# Mutating a nanobody against a tetratricopeptide repeat protein

The starting design is a nanobody (VHH) that rests all three of its binding loops, CDR1 to CDR3, on a mostly helical surface of a tetratricopeptide repeat protein. All structures and binding effects described here are computed, and none has been tested by experiment.

Target sequence, possibly one domain of the protein: MNIDAFRQMVAKNPKGFLGRYGLGNKILQENGSVEEAVEHLTVATQLDPTHVASHLALGRALIQLGRHADAKPVLTAGIDAVLSGRSNGGKDLVPDMQELLRSLG

Starting binder: EVQLLESGGGEVQPGGSLRLSCAASGFTLRIISMSWYRQAPGKQREWVSTIRIHGITKYAESVKGRFTISRDNAKNTLYLQMSSLRAEDTAVYYCARNWNVWGVPTPDLANVWGQGTLVTVKP

Predicted structure:
Amino acid sequence: MNIDAFRQMVAKNPKGFLGRYGLGNKILQENGSVEEAVEHLTVATQLDPTHVASHLALGRALIQLGRHADAKPVLTAGIDAVLSGRSNGGKDLVPDMQELLRSLG
Amino acid sequence: EVQLLESGGGEVQPGGSLRLSCAASGFTLRIISMSWYRQAPGKQREWVSTIRIHGITKYAESVKGRFTISRDNAKNTLYLQMSSLRAEDTAVYYCARNWNVWGVPTPDLANVWGQGTLVTVKP
């Protein structure tokens, strides 16, 4: 599914998790506007606070923009969702998120 | 703008060694998984190795034990140390940035590629 298809999903359902996560992630994958991706991924993490992959994607995007103070709580929330048993997966992503947190000053 | 520039290719005898470099610009290499791929004459591009954000490395079975992927985050550079080279390792080698969160990346999931560097292992 391409960016245009995800934009149509978001236009039809702005509160849909799949559309928001898919659009934000696809923009980053295709080297598009990181600021736009952060907008969509922020909505995605609000819609499903236990979805680990969206927290990692948002955290990486915020670091790319130099917004380290914003990235820390996002990465922490994703890790906490796994460690507290609230997530339905994402355990494999925790080491990446922990390394990003360690590397932030 | 995002760029990847491979270097270090050349001709080598069987059993020899080469180190490939991939200089990244326009993004911070440490925040994303990086991979090497290769394409031999007449074949499709194939995955060689990946280094994840947390540092765990993975290798295609055909290169395991002979190739080592690494990175220098301070220089924003990815490396592939190749040893015990064989004729079947002859290929153009590409570094790639993979913005995916699943498994071993396929070529269609890489989103930024370099121009490639040719490695020729003499018969």

Residues are numbered sequentially along each chain, without an antibody numbering scheme. In CDR1, binder Arg30 hydrogen-bonds to target Ser103, and Ile31 lies against target Ile63, Gln64 and Leu100. CDR2 faces an acidic stretch, where binder Arg52 forms salt bridges with target Asp92 and Asp96, and its neighbors Ile53 and His54 also meet Asp96. In CDR3, binder Arg97, Trp99 and Asn111 cover the area around target Leu28, Gln29 and Asn31.

Each step mutates the binder, starting from the best design so far.

## 1. What happens when Trp102 in CDR3 becomes Val?

Computed binding stays about level, so the starting design is retained. The tryptophan has no stable contact with the target, while the smaller valine rests against target Asp92. Binder Asn100 also gains hydrogen bonds to target Asn25 and Arg60, yet these additions bring no clear benefit.

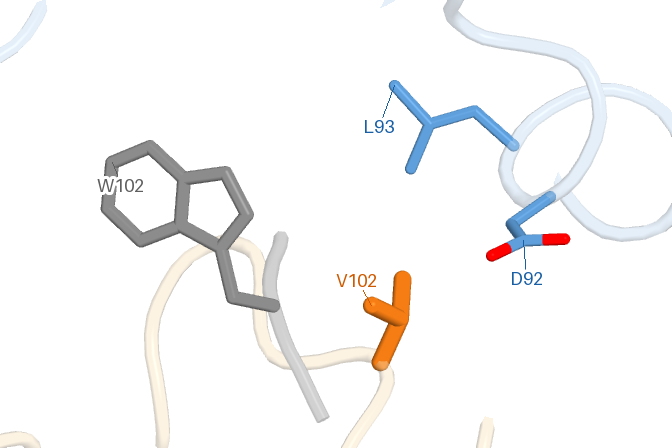
Trp102 to Val near target Asp92 and Leu93, with the old binder laid onto the new pose, the old side chain gray, the new one orange and target residues blue. The close-ups each come from a single predicted structure, whose polar contacts are dashed; the text counts only contacts that most of the models share.

## 2. What does Ile32 to Tyr do in CDR1?

It is expected to help, and Tyr32 is carried forward. Isoleucine only grazes target Arg60, whereas tyrosine packs against it, and binder Trp99 gains contact with target Asn25. An aromatic ring offers a broad face to arginine's flat, charged end, which may explain the gain.

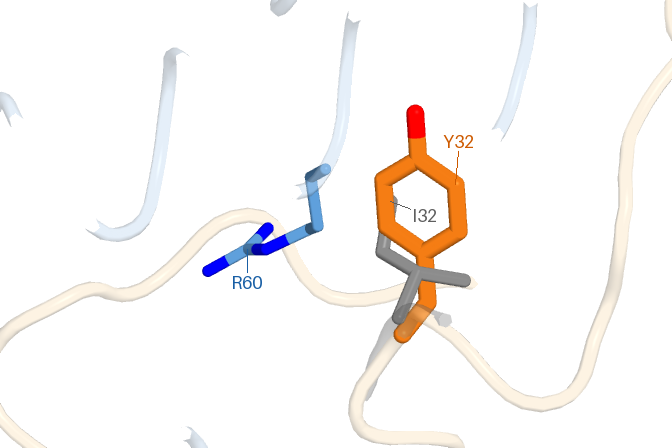
Ile32 to Tyr beside target Arg60.

## 3. How does Asn111 to Asp fare in CDR3?

It comes out behind in the prediction and is dropped. Aspartate still touches target Gln29 but loses the hydrogen bond to its backbone, and binder Trp99 loses one to target Asn25. Asparagine's amide can donate a hydrogen to a backbone carbonyl, and a carboxylate cannot, a likely reason for the loss.

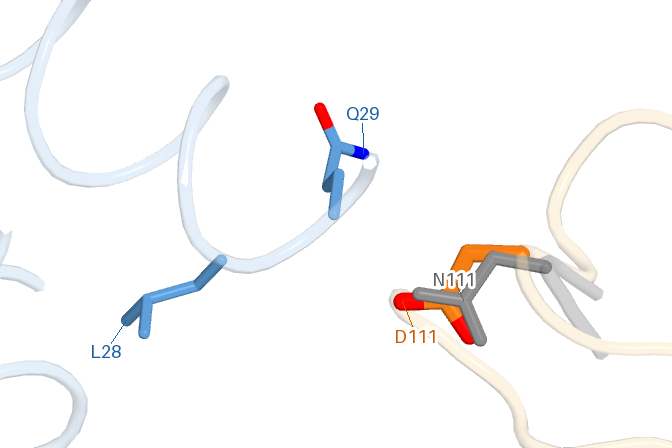
Asn111 to Asp with target Leu28 and Gln29.

## 4. What if Tyr32 becomes Trp?

The mutation is predicted to be tolerated, with no advantage, so Tyr32 stays. Either ring lies against target Arg60. With the larger one, binder Trp99 loses its hydrogen bond to target Asn25 and its contact with target Leu28, at no evident net cost.

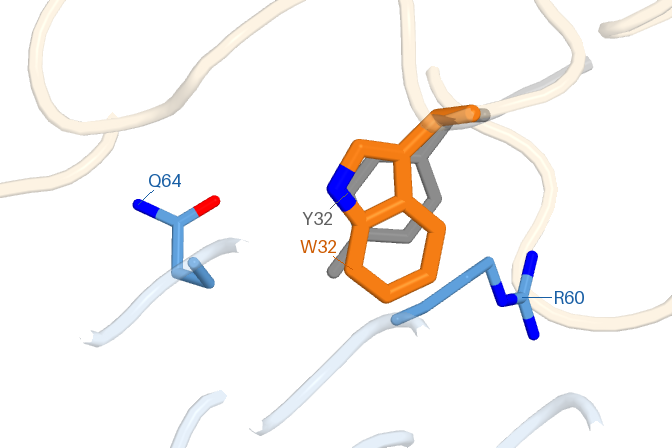
Tyr32 to Trp near target Arg60 and Gln64.

## 5. What does Trp102 to Val do with Tyr32 in place?

Computed binding goes up, and Val102 joins the best design so far. Tryptophan merely brushes target Asp92, while the compact valine settles against it. The same mutation is neutral in step 1, so its value seems to depend on the rest of the binder, though the contacts do not show why.

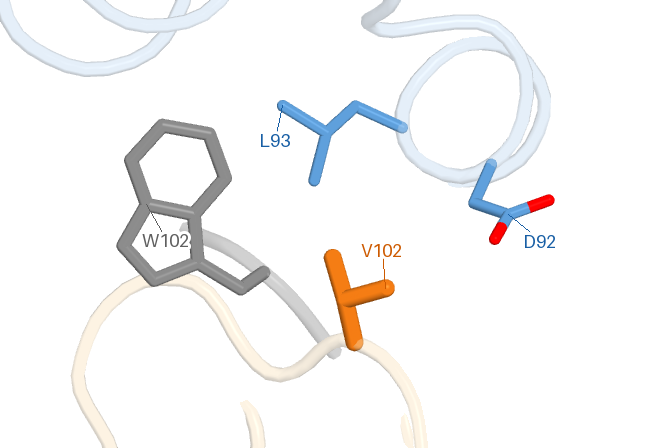
Trp102 to Val next to target Asp92 and Leu93.

## 6. What follows from Ile53 to Tyr in CDR2?

This is predicted to be very damaging and is set aside. Isoleucine fits against target Asp96, Glu99 and Leu100, along one side of a helix. With tyrosine, the binder cannot be placed reliably on the target, perhaps because the ring is too large for that space.

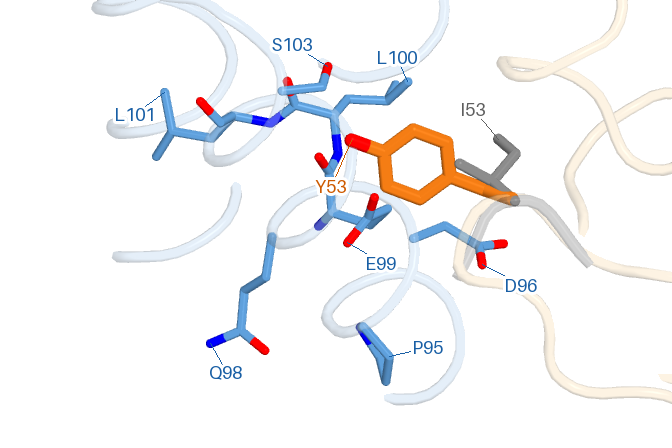
Ile53 to Tyr, laid onto the earlier pose, amid target residues including Asp96, Glu99 and Leu100.

## 7. How do Arg52 to Trp and Trp99 to Ile fare together?

The pair comes out far behind in the prediction, and neither is kept. Beforehand, binder Arg52 bonds to the backbone of target Asp92 and pairs with target Asp96, while binder Trp99 meets target Asn25, Leu28 and Gln29. The variant yields no trustworthy model of the complex, and this step cannot divide the blame between CDR2 and CDR3.

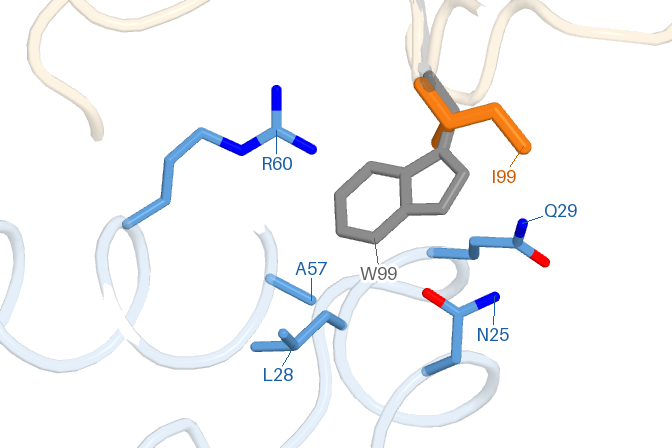
Trp99 to Ile, laid onto the earlier pose, near target Asn25, Leu28, Gln29 and Arg60.

## 8. What about Arg52 to Leu alone?

Computed binding goes down sharply, so Arg52 remains. Leucine's side chain can supply neither the salt bridge to target Asp96 nor the hydrogen bond to the backbone of target Asp92, and the binder's position becomes uncertain. This suggests that the acidic patch needs a positively charged partner. Losing arginine could also be enough to explain step 7.

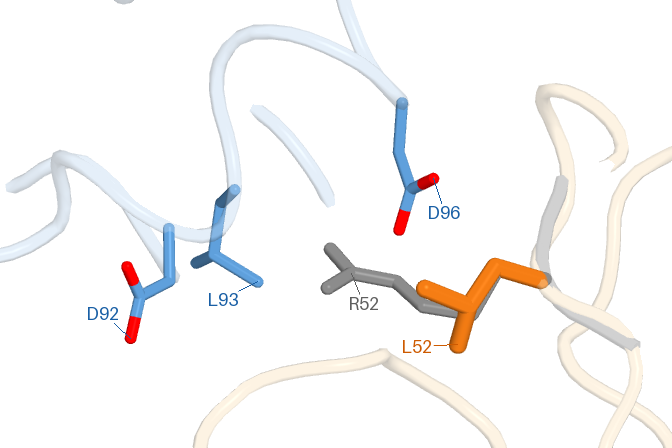
Arg52 to Leu, laid onto the earlier pose, with target Asp92, Leu93 and Asp96.

## 9. What happens with Arg52 to Asn plus Trp99 to Asp?

The combination is expected to hurt badly and is discarded. No dependable binding arrangement emerges. Asparagine is polar but lacks arginine's reach and charge toward target Asp96, while aspartate puts a charge where tryptophan covers target Leu28. Since removing Arg52 may suffice, the result says little about position 99.

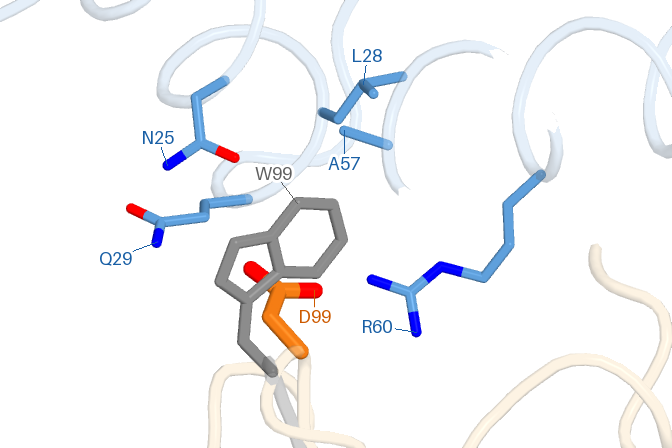
Trp99 to Asp, laid onto the earlier pose, facing target Asn25, Leu28, Gln29 and Arg60.

## 10. What is the effect of Tyr32 to Phe?

The prediction is about unchanged, and Tyr32 is retained. Phenylalanine keeps the packing against target Arg60, although the backbone of binder Thr28 loses a hydrogen bond to target Gln64. With Tyr, Trp and Phe performing alike, the ring appears to matter more than the hydroxyl.

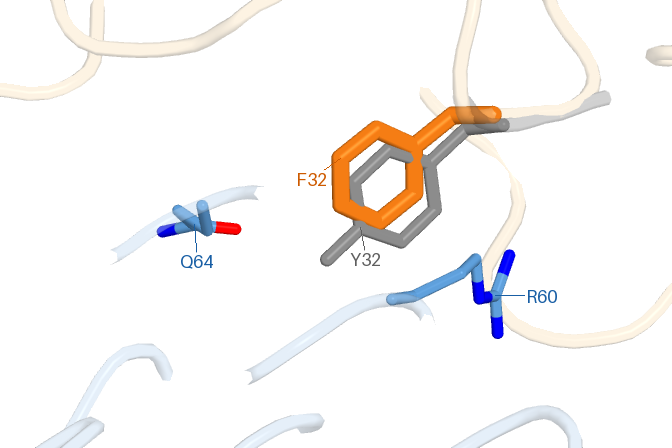
Tyr32 to Phe beside target Arg60 and Gln64.

## 11. What if Ile31 becomes Leu and Tyr32 becomes Lys?

Computed binding falls steeply, and both mutations are dropped. In the best design so far, binder Ile31 touches target Arg60, Ile63 and Leu100, and Tyr32 lies on the same arginine. The variant has no reliable placement. Lysine may repel Arg60, and leucine's different branching may fit poorly, but neither effect is isolated.

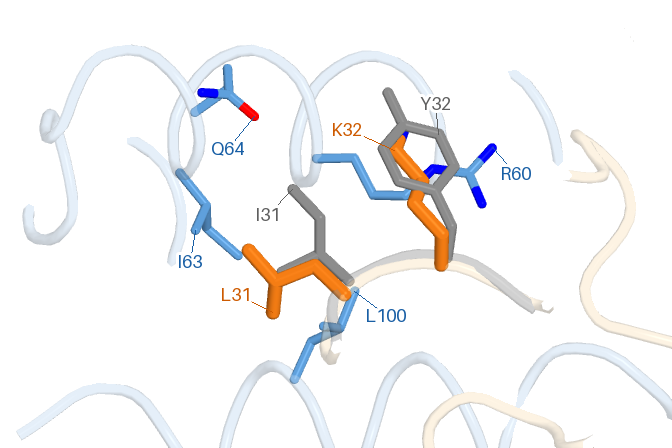
Ile31 to Leu and Tyr32 to Lys, laid onto the earlier pose, with target Arg60, Ile63, Gln64 and Leu100.

## 12. How does Ile53 to Val compare?

It comes out about even in the prediction, so Ile53 stays. Valine preserves the contacts with target Asp96, Glu99 and Leu100, and the backbone of binder Ile31 gains a hydrogen bond to target Arg60. Set beside the tyrosine result, this suggests a site suited to compact, branched side chains.

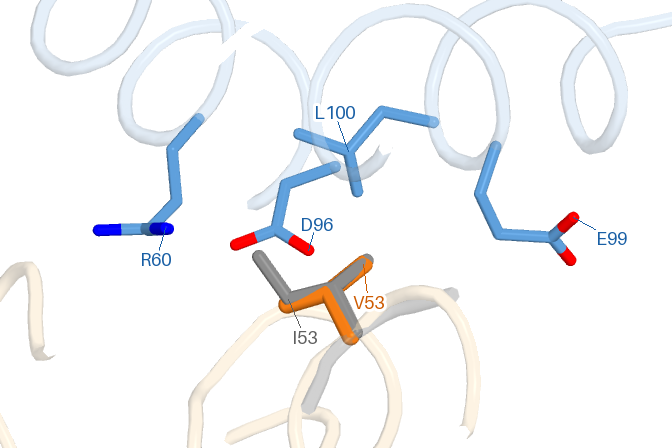
Ile53 to Val with target Arg60, Asp96, Glu99 and Leu100.

## 13. What does Arg97 to Tyr do in CDR3?

It is expected to hurt and is not kept. Tyrosine hydrogen-bonds to target Asn31, as arginine does, but binder Asn111 loses its bond to the backbone of target Gln29. The cost may therefore be indirect, through a disturbance elsewhere in the loop.

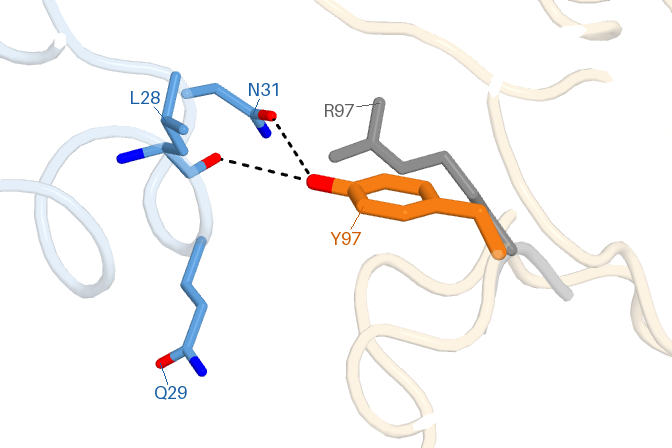
Arg97 to Tyr near target Leu28, Gln29 and Asn31.

## 14. What happens when Trp99 alone becomes Gln?

The variant comes out ahead in the prediction and becomes the best design so far. Glutamine gives up target Asn25, keeps target Leu28 and Gln29, and bonds through its own backbone to target Arg60.

The backbone of binder Asp108 gains a bond to target Gln29, and binder Asn111 switches from the backbone of target Gln29 to that of Leu28. Meanwhile binder Val2 and Thr28 lose their respective contacts with target Asn31 and Gln64. A slimmer side chain may let CDR3 settle more favorably.

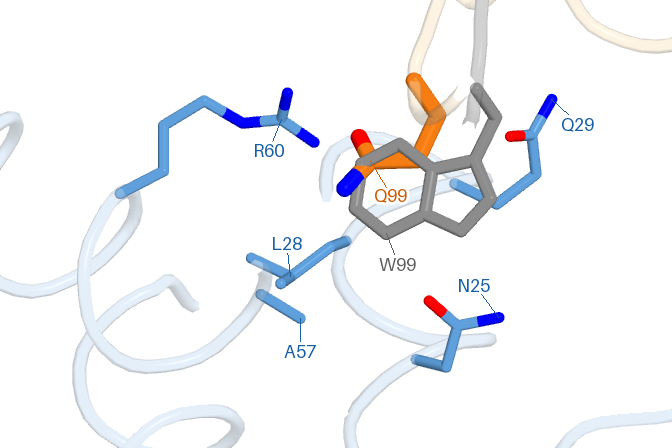
Trp99 to Gln among target Asn25, Leu28, Gln29 and Arg60.

## 15. What comes of pairing Tyr32 to Ile with Asp108 to Gln?

Together they are predicted to be severely damaging, and neither is adopted. The complex can no longer be modeled with confidence. Removing the ring from target Arg60 reverses step 2 and plausibly contributes. However, binder Asp108, whose backbone bonds to target Gln29, changes too, so the cause remains open.

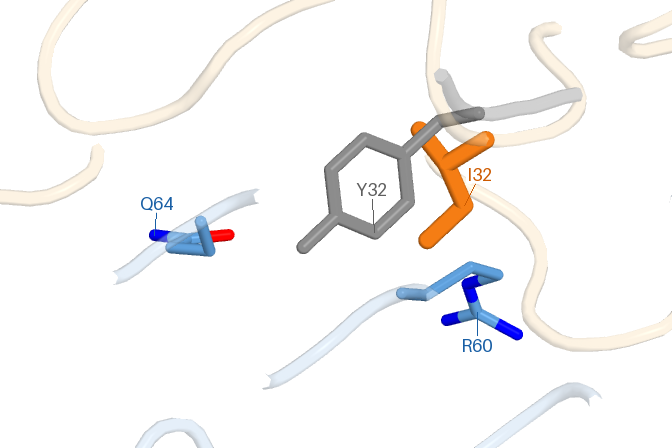
Tyr32 to Ile near target Arg60 and Gln64.

## 16. How do Asn100 to Asp and Asn111 to Asp fare in CDR3?

Computed binding goes down, so both asparagines stay. Position 100 trades a hydrogen bond to target Arg60 for glancing contact with target Ala53, Leu56 and Arg60, so the opposite charges form no salt bridge. Position 111 loses its bonds to target Leu28 and Asn31.

Binder Gln99 and Asp108 also lose their backbone bonds to the target, although binder Val2 regains target Asn31. Asp111 is already unfavorable in step 3, leaving the share of Asp100 unclear.

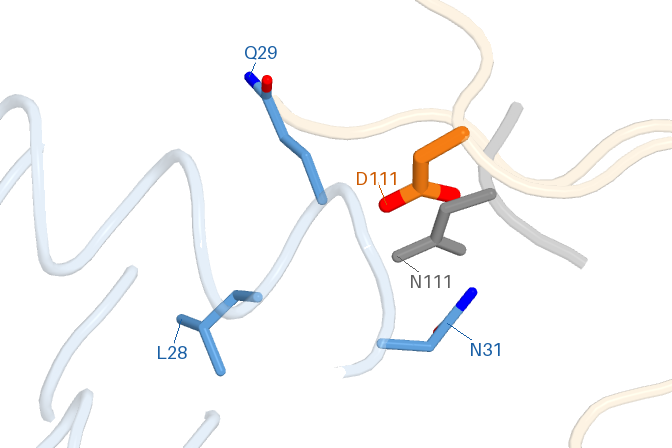
Asn111 to Asp with target Leu28, Gln29 and Asn31.

## 17. What if Ala110 in CDR3 becomes Ser?

It falls behind in the prediction and is left out. Serine packs against target Gln29, which alanine only skims, and binder Val2, Thr28 and Val101 gain contacts. But binder Gln99 and Asn100 lose their hydrogen bonds to target Arg60, and binder Val102 leaves target Asp92. Those losses seem to outweigh the gains.

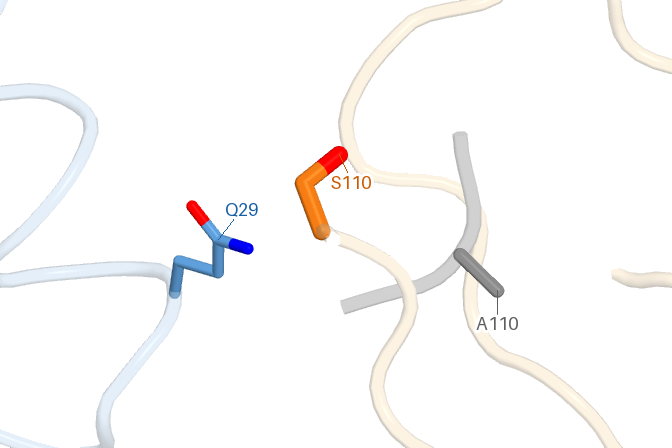
Ala110 to Ser beside target Gln29, with the old binder laid onto the new pose.

## 18. What do Ile56 to Ser and Gln99 to Leu do together?

They are predicted to be advantageous, and both are carried forward. Position 56 in CDR2 has no lasting target contact before or after. Leu99 keeps the packing against target Leu28 and Gln29 and the backbone bond to target Arg60, while binder Asn111 adds a hydrogen bond to target Asn31. A nonpolar side chain may suit target Leu28 better, but neither mutation is tested alone.

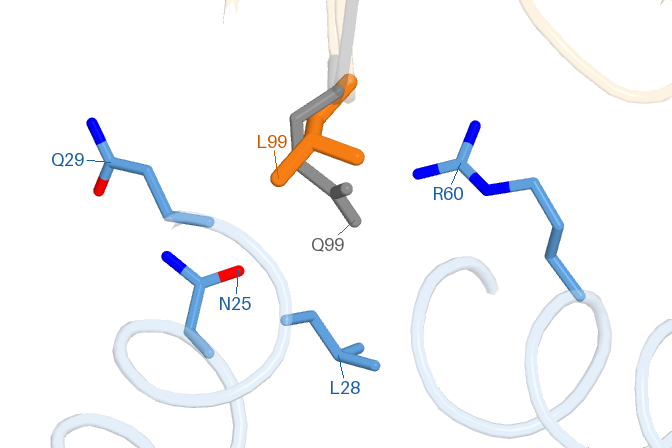
Gln99 to Leu with target Asn25, Leu28, Gln29 and Arg60.

## 19. What happens with Ile53 to Arg plus Arg97 to Tyr?

The pair is expected to hurt greatly and is rejected. Beforehand, binder Ile53 lies against target Asp96, Glu99 and Leu100, and binder Arg97 bonds to target Asn31. Afterward, no convincing placement is found. Tyr97 alone does less harm in step 13, on an earlier design, which hints that a long arginine fits poorly at 53 despite the nearby acids.

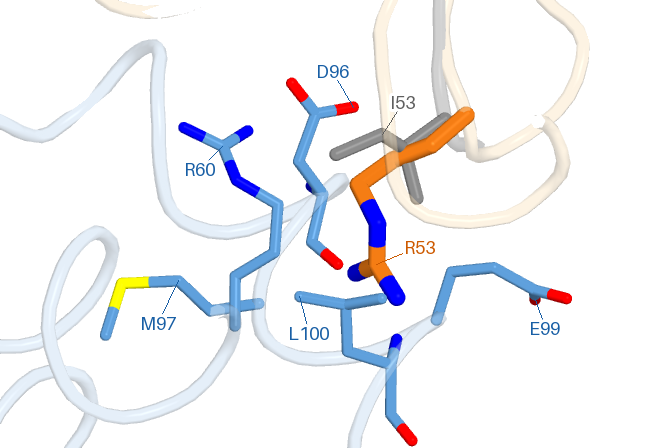
Ile53 to Arg, laid onto the earlier pose, near target Arg60, Asp96, Glu99 and Leu100.

## The best design overall

The design from step 18 ranks highest, with a confidently modeled interface and far better computed binding than the start. Its net mutations are Ile32 to Tyr, Ile56 to Ser, Trp99 to Leu and Trp102 to Val.

Final binder: EVQLLESGGGEVQPGGSLRLSCAASGFTLRIYSMSWYRQAPGKQREWVSTIRIHGSTKYAESVKGRFTISRDNAKNTLYLQMSSLRAEDTAVYYCARNLNVVGVPTPDLANVWGQGTLVTVKP

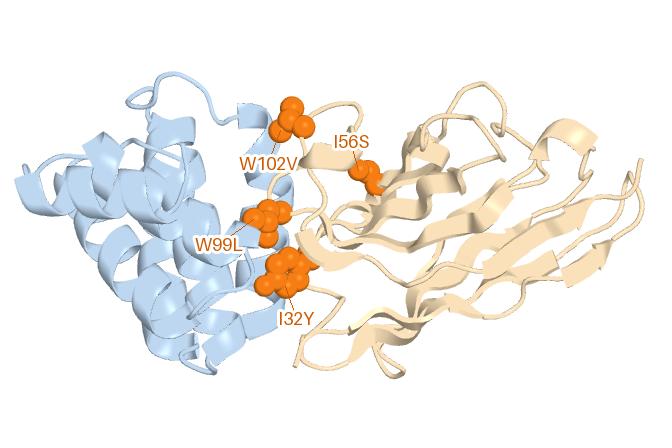
The final complex, with the target pale blue, the binder pale orange and side chains that differ from the start as orange spheres.

## What does this target want from a binder?

In CDR2, the predictions favor a positively charged Arg52 facing target Asp92 and Asp96, beside a compact Ile or Val at 53. In CDR1, they favor an aromatic ring at 32 against target Arg60. Binder Arg30, Ile31 and His54 also carry the interface, though none is varied alone.

In CDR3, they favor Gln over Trp at 99 against target Leu28 and Gln29, and Leu does better still when paired with Ser56. Val is preferred to Trp at 102 once Tyr32 is present. Binder Arg97, Asn100 and Asn111 supply hydrogen bonds worth preserving.

The predictions argue against removing Arg52, placing a large side chain at 53, and introducing Tyr97, Ser110 or Asp111. They also caution against judging a mutation by its own contacts, since a closer fit at one position can cost hydrogen bonds elsewhere in the loop.